Nanobody variants against an HxlR-type helix-turn-helix protein

The nanobody covers a mostly helical surface of an HTH hxlR-type domain-containing protein from Bacteroidota. Tryptophans and aliphatic side chains form a hydrophobic patch there, with several glutamates and a short loop nearby. All structures and outcomes described here are computed predictions, and none comes from an experiment.

Target sequence: MKTKQQAIIEKICPLEFAVNTISGKWKIPIIWRINEGEKRPSEMLRGIVSVDRRVLNQQLKELEGDGILSKKSFNELPPRVEYTLTPLGEKLVEVLWKLNAWGELLMEEKANN

Starting nanobody: QVQLVESGGGLVQAGGSLRLSCAASGFDLSDYAMAWFRRAPGKEREFVAAIAARRGRAFYTDSVKGRFTISRDHAKNTVSLQMNSLRPEDTAVYYCAAKRIGFGYGSASRYDYWGQGTRVTVSA

The two are predicted to dock like this:
């Protein structure tokens, strides 16, 4: 017997589900910074224009909850946390690489006009 | 003075291998994504491979996947391109390039620093 959530998921377009999961102003920049090897929220905060720490932390929590990131906490003073890509997150980066390549073509088209 | 210097180019038969190297001087590459681009005779520069600034995550153009491997050595401040199973269409001048962390790995216009290039010729 299927759960209610399982039945709903089977009817949703996987592409729409994926796009909604990474939508918003901050998810892609955060994923890309972590792809570059940044692990600490303080590094990402300095690199992403106009995001504040509270918003950044909420975005990281959502990405962790979606299985894209893994969080590691260290018992230090002050406390240190690090984020890394999960195996699912690494697969997502491959998709974003292709999407970025398409985006570069789109930007070149608009710059030439 | 910031410099990128490529080496390791040469003449090789189809099916052979070459290893290109790119040494950086005048700056620390730890905040830079690194890439190789190439220019075949009569063609525009094209993206070959890139590697993330602080880890070994690599990206490749489709035609070289499985044959080329980009890597970096932080201690030597170098990046390398191992080229296996070479084909005549790989013949080109290969350029090492560096950009700050950010988007646009595949677009040459996003790269701040460039080497002078090293020639690779693959004979049939």
């Amino acid at each position: 017997m299927k759960t209610k959530q399982q039945a709903i998921i089977e009817k949703i377009c996987p592409l729409e589900f994926a796009v909604n999961t990474i939508s918003g102003k901050w998810k892609i920049p955060i994923i890309w910074r972590i792809n570059e090897g940044e692990k600490r929220p303080s590094e990402m905060l300095r690199g992403i224009v106009s995001v504040d720490r509270r918003v950044l932390n909420q975005q990281l929590k959502e990405l962790e909850g979606d299985g894209i990131l893994s969080k590691k906490s260290f018992n230090e003073l002050p406390p240190r946390v690090e984020y890394t890509l999960t195996p699912l997150g690494e697969k997502l980066v491959e998709v974003l690489w292709k999407l970025n390549a398409w985006g570069e073509l789109l930007m070149e088209e608009k710059a030439n006009n | 003075q910031v410099q990128l210097v490529e080496s390791g180019g040469g003449l090789v038969q189809a099916g052979g291998s070459l290893r290109l190297s790119c040494a950086a001087s005048g700056f620390d590459l730890s905040d830079y994504a690194m890439a190789w681009f190439r220019r075949a005779p009569g063609k525009e520069r094209e993206f070959v491979a890139a590697i993330a600034a602080r880890r070994g995550r690599a990206f490749y153009t489709d035609s070289v996947k499985g044959r080329f491997t980009i890597s970096r050595d932080h201690a030597k401040n170098t990046v390398s391109l191992q080229m296996n199973s070479l084909r005549p269409e790989d013949t080109a001048v290969y350029y090492c390039a560096a950009k700050r962390i950010g988007f646009g790995y595949g677009s040459a216009s996003r790269y701040d620093y460039w080497g002078q290039g090293t020639r690779v010729t693959v004979s049939a």

Residues are numbered sequentially along each chain, without an antibody numbering scheme. In the starting design, the binder's CDR2 lies against target residues N35 to G37, and its arginines R54, R55 and R57 reach the target's E43 and E90. Binder residues F47, F59, F103 and Y105 cover the patch around target W32 and W97. Each variant is made from, and compared with, the best design so far, called the template.

With R57F in CDR2, predicted affinity falls. The template's R57 forms a salt bridge with target E90, which a phenyl ring cannot do. The variant has no reliable modelled pose, so the lost charge pair is an inferred cause. The starting design remains the template.

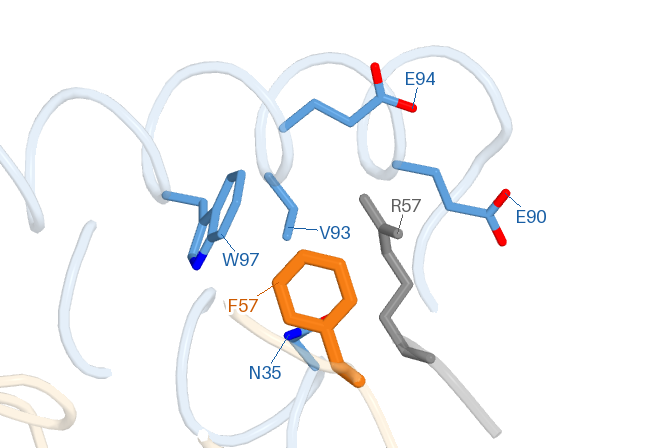
R57F near target N35, E90, V93, E94 and W97, with the old side chain in gray, the new one in orange and target residues in blue. Throughout, dashed lines are the polar contacts of just the one model drawn; only those that persist from model to model count as bonds in the text.

R54L, in the same loop, is predicted to impair binding. Binder R54 makes a main-chain hydrogen bond to the backbone of target E36, rests against G37 and pairs with E43. Leucine could in principle keep the backbone bond but offers nothing to a carboxylate, which may explain the result, although its placement is uncertain.

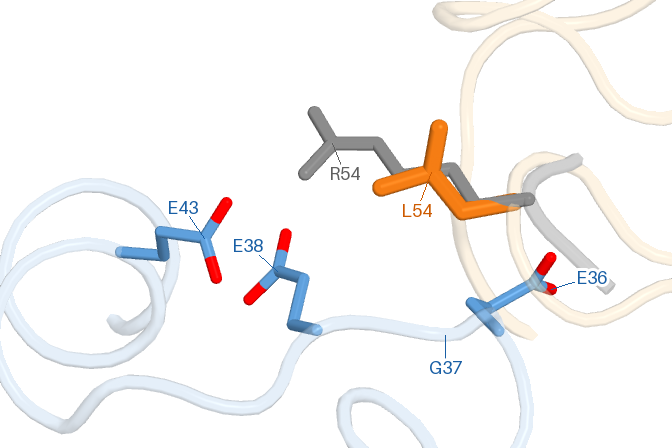
R54L laid onto the template's pose, beside target E36, G37, E38 and E43.

Y105F and R110D together, both in CDR3, make predicted binding much stronger. Binder Y105 touches target W32, E36 and W97 and hydrogen-bonds to E36, whereas F105 keeps only the tryptophan contacts. Binder R110 has a salt bridge to target E104, while D110 has no lasting partner. Elsewhere, binder K99 gains a salt bridge to target E36 and binder I101 meets E38, as the binder's R55 leaves target G37 and its G102 loses a backbone bond to W32. The loop may be settling into a more favorable arrangement around E36, but neither substitution can be credited alone. This variant becomes the template.

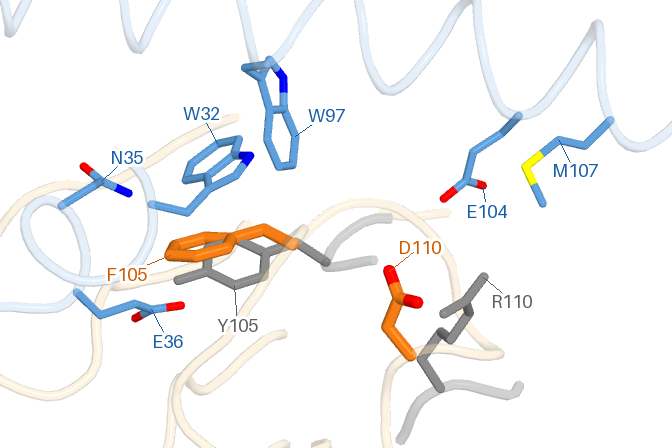
Y105F and R110D with target W32, N35, E36, W97, E104 and M107.

When G102Y is combined with D110T, predicted affinity falls sharply. Binder G102 only grazes target R33 and E36, and D110 makes no stable contact. No dependable pose emerges. A tyrosine may crowd the loop or prevent a turn that glycine allows, though the change at 110 could also contribute.

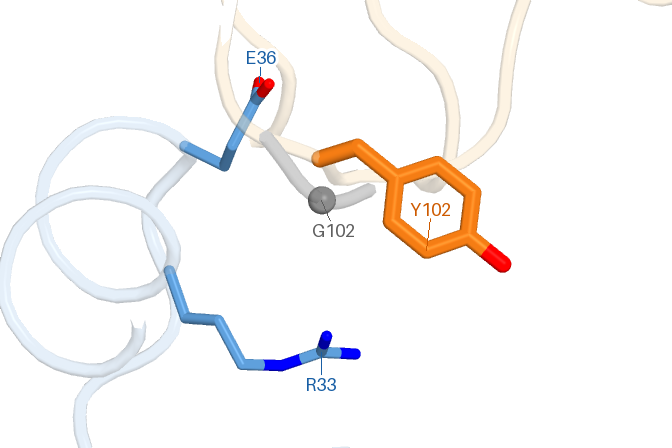
G102Y overlaid on the template's pose, next to target R33 and E36.

The variant carrying R55S and F103Y has much weaker predicted binding. Binder R55 lies along target N35, hydrogen-bonds to its backbone and side chain, and pairs with E90. Binder F103, which starts out against target I28 and W32, has no persistent contact in this template. Serine lacks arginine's reach and charge, making it the likelier cause, but the pose is uncertain and the substitutions are not separated.

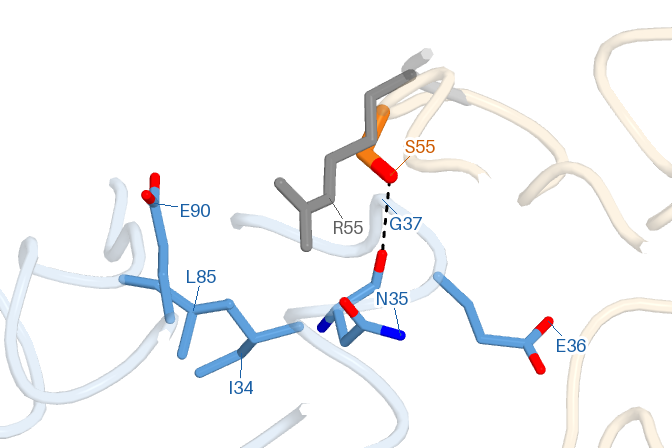
R55S among target I34, N35, E36, G37, L85 and E90.

F59Y with G102D is predicted to impair binding severely. Binder F59 sits against target W32, V93 and W97, a nonpolar setting where a hydroxyl could be costly to bury. Aspartate at binder position 102 would replace a flexible glycine and bring negative charge near target E36, albeit also near R33. Either could be responsible, and the complex is too uncertain to tell.

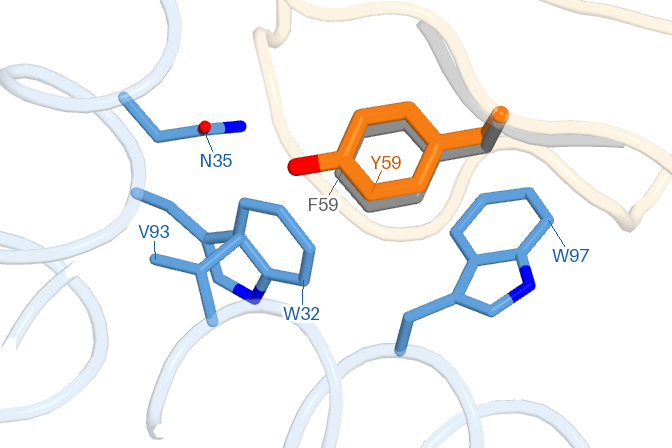
F59Y superposed on the template's pose, with target W32, N35, V93 and W97.

For R57N alone, predicted affinity falls steeply. Asparagine is polar, but it is short and neutral and cannot reproduce the salt bridge to target E90. Its own contacts cannot be assigned. Taken with the phenylalanine variant, this suggests that the position needs charge, length or both.

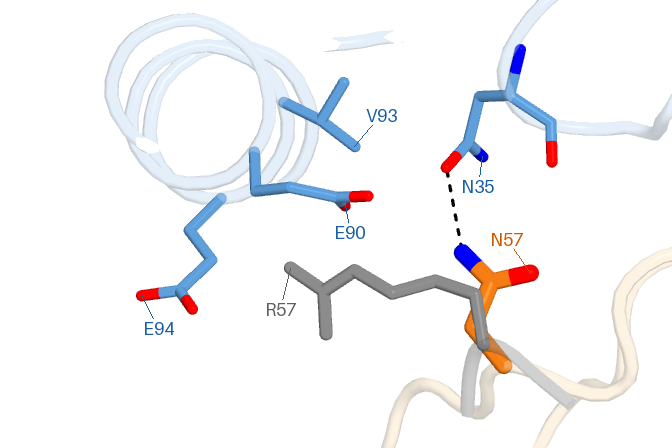
R57N beside target N35, E90, V93 and E94.

Pairing R57Q with S107N leaves predicted binding far weaker. Glutamine is longer than asparagine but still has no charge to offer target E90. Binder S107 touches and hydrogen-bonds to target E104, so this variant, which has no trustworthy pose, may disturb both sites. The result fits a need for charge at 57 without isolating it.

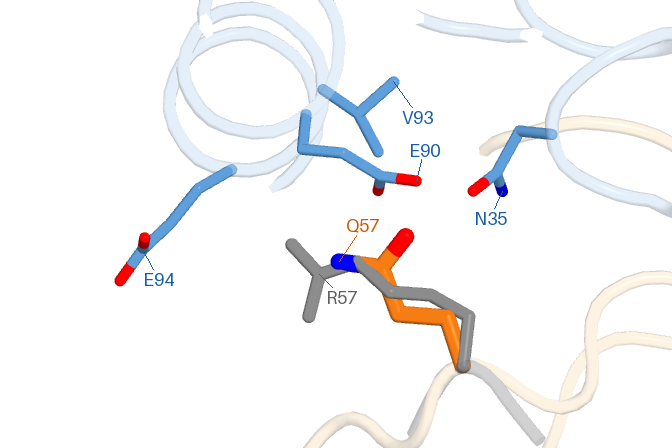
R57Q laid onto the template's pose, near target N35, E90, V93 and E94.

With F103E and S107R in CDR3, predicted affinity rises. Where binder F103 has no regular partner, E103 just reaches target R33. Binder R107 gives up the serine's hydrogen bond to target E104 but still lies against that residue. The backbone of binder G102 now bonds to target E36, and the bond from binder A53 to E36 becomes main chain to main chain. Each new side chain sits near an opposite charge, which plausibly helps, though their shares are unknown. Both substitutions enter the template.

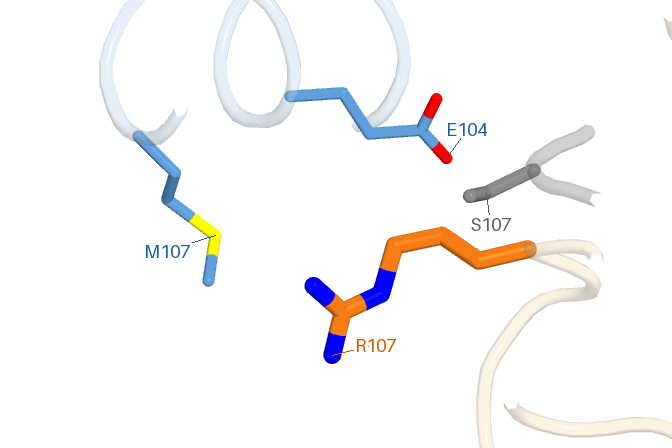
S107R with target E104 and M107.

F105Q makes predicted binding much weaker. In the current template, binder F105 nestles among target I28, W32 and N100. Glutamine cannot be placed with confidence, and a flexible polar amide is probably a poor replacement for a ring against this largely hydrophobic surface.

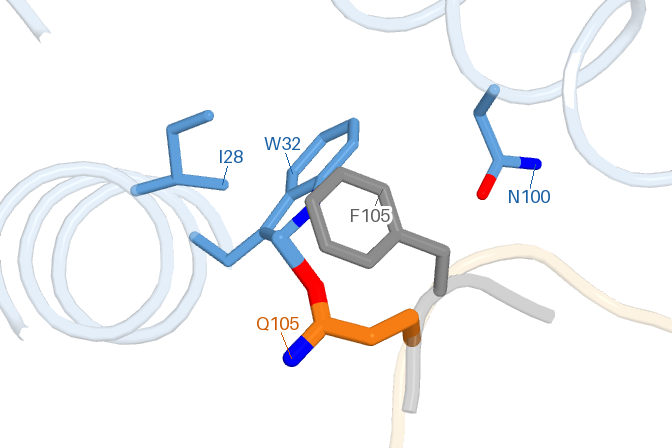
F105Q beside target I28, W32 and N100.

R55K together with F105M is predicted to impair binding greatly. Although lysine keeps the positive charge, binder K55 holds none of the arginine's contacts with target N35 and E90. Binder M105 stays against target W32 and N100, exchanging I28 for W97, and binder R57 adds close contact with E90. The losses at 55 suggest that the branched, hydrogen-bonding guanidinium group matters beyond its charge, though removing the ring at 105 may also be costly.

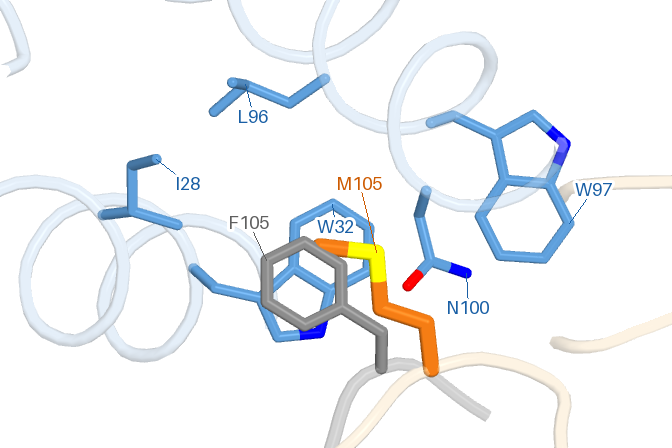
F105M among target I28, W32, L96, W97 and N100.

Introducing A52N and R55W into CDR2 brings a large fall in predicted affinity. Binder A52 fits against target E36, where a bigger side chain may lack room. Tryptophan at 55 cannot form the salt bridge to target E90 and is unlikely to match arginine's hydrogen bonds to N35. Both explanations rest on the template, since the variant's pose is unresolved.

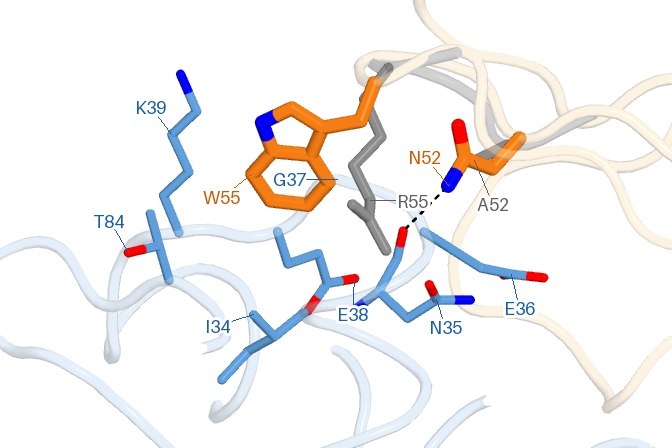
R55W and A52N with target I34 through K39 and T84.

For A33R in CDR1 combined with A52N, predicted binding is far weaker. Both binder alanines are near target E36, with A33 only brushing it. An arginine might seem to suit that glutamate, but the template already surrounds E36 with K99 and backbone groups. Crowding is a reasonable guess in the absence of a credible pose. A52N never appears alone, so its own cost is unknown.

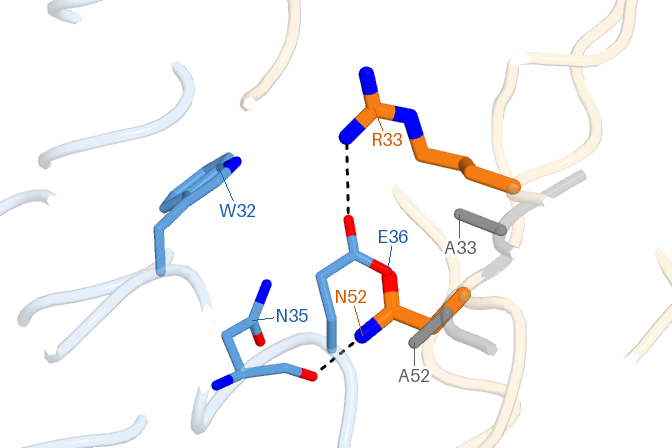
A52N and A33R near target W32, N35 and E36.

F105Y, which restores the starting residue, leaves predicted affinity about the same. The ring keeps target W32, trades I28 and N100 for E36 and W97, and hydrogen-bonds to N35 and E36. Binder I101 gains contact and a backbone bond with target R33. In exchange, binder K99 and G102 lose their bonds to target E36, and binder A53 returns to its earlier type of bond. These changes appear to balance, which also cautions against crediting the earlier gain to Y105F alone. The template keeps F105.

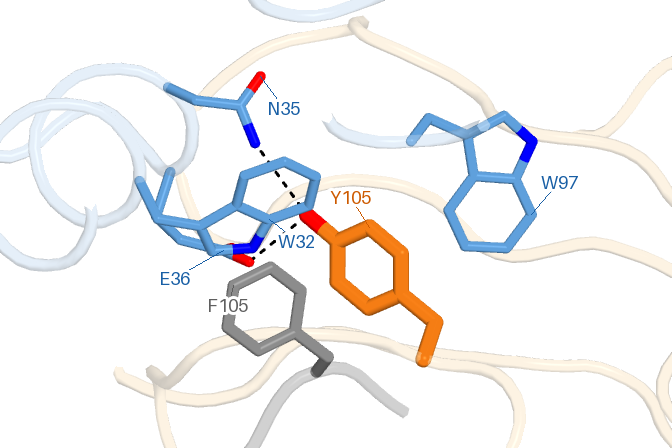
F105Y with the template laid onto the variant's pose, showing target W32, N35, E36 and W97.

L29F in CDR1 is predicted to improve binding. Neither leucine nor phenylalanine at this position touches the target consistently, so direct contacts do not explain the gain. The larger ring might support the binder's loops from within, but that is conjecture. F29 is carried into the template.

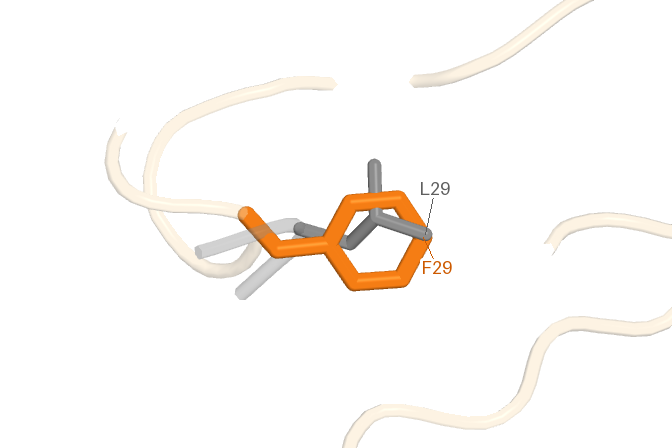
L29F, with no target residue close enough to be drawn.

With R54H and I101K, predicted affinity falls by a wide margin. Histidine is shorter than arginine and mostly neutral, so it would probably lose the salt bridge to target E43, as leucine would. Binder I101 leans on target E36 and E38, and any attraction a lysine has for them does not rescue the pair. The modelled complex is too doubtful to divide the cost.

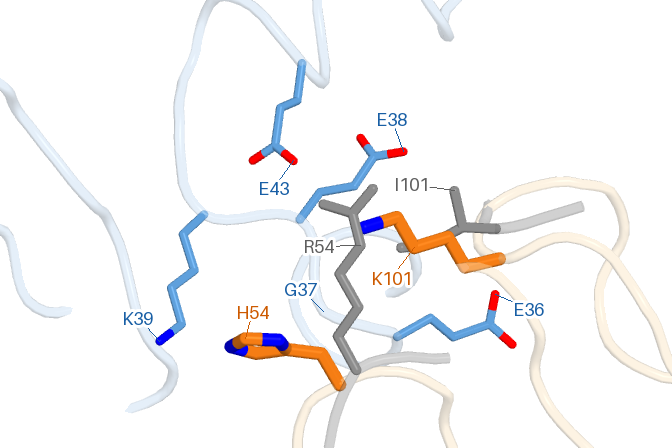
R54H and I101K beside target E36, G37, E38, K39 and E43.

Combining F105S with R107I gives much weaker predicted binding. Binder F105 now covers target I28, W32, L96 and N100, much of which a serine would leave bare. Isoleucine at 107 would remove the positive charge lying against target E104. The variant cannot be positioned reliably, so both remain inferences, and the template is unchanged.

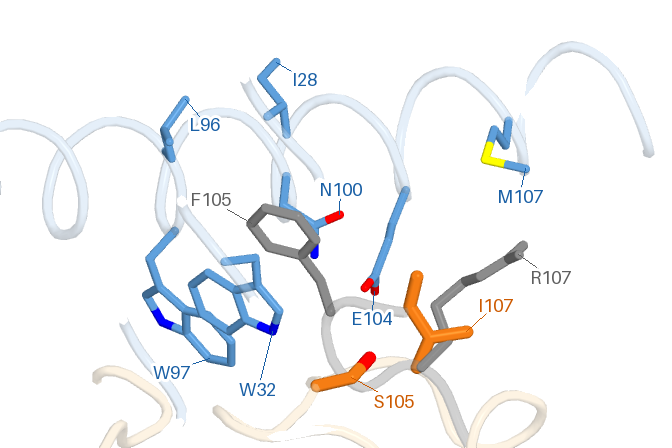
F105S and R107I laid onto the template's pose, with target I28, W32, L96, W97, N100, E104 and M107.

The best design of the series carries L29F, F103E, Y105F, S107R and R110D. Its predicted binding is much stronger than that of the starting design, and its interface is modelled with confidence. In that model, binder E103 forms a salt bridge with target R33, and the backbone of binder G104 hydrogen-bonds to target W32.

Best design: QVQLVESGGGLVQAGGSLRLSCAASGFDFSDYAMAWFRRAPGKEREFVAAIAARRGRAFYTDSVKGRFTISRDHAKNTVSLQMNSLRPEDTAVYYCAAKRIGEGFGRASDYDYWGQGTRVTVSA

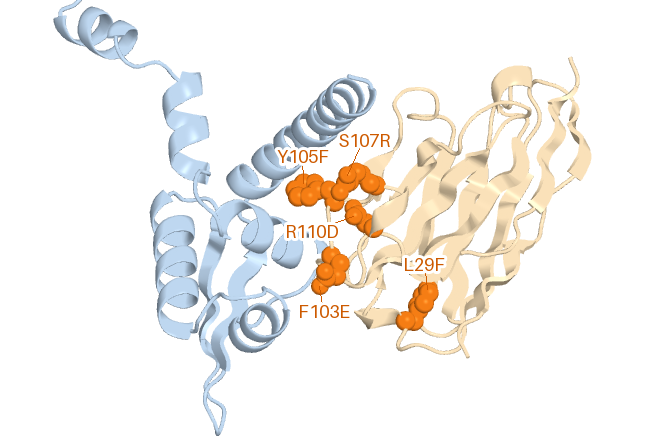
The whole final complex, with the target in pale blue, the binder in pale orange and side chains that differ from the start as orange spheres.

Against this target, the predictions favor a binder that covers the hydrophobic patch with aromatic rings and matches the surrounding charges. In CDR2, that means arginine at 54 for target E43, at 55 for N35 and E90, and at 57 for E90. Binder F47 and F59 cover target W97, and position 105 suits either phenylalanine or tyrosine against W32. Target E36 is held by the binder's K99, I101 and backbone groups, with small residues close by at 33, 52 and 102. Also favored in the binder are E103 with R107, D110 as introduced alongside F105, and F29 outside the contact surface.

The predictions argue against replacing those CDR2 arginines or putting a polar, nonaromatic side chain at 105. On the less direct evidence of paired substitutions, they also discourage enlarging the small residues around target E36, adding a hydroxyl to binder F59, or treating lysine as a stand-in for R55.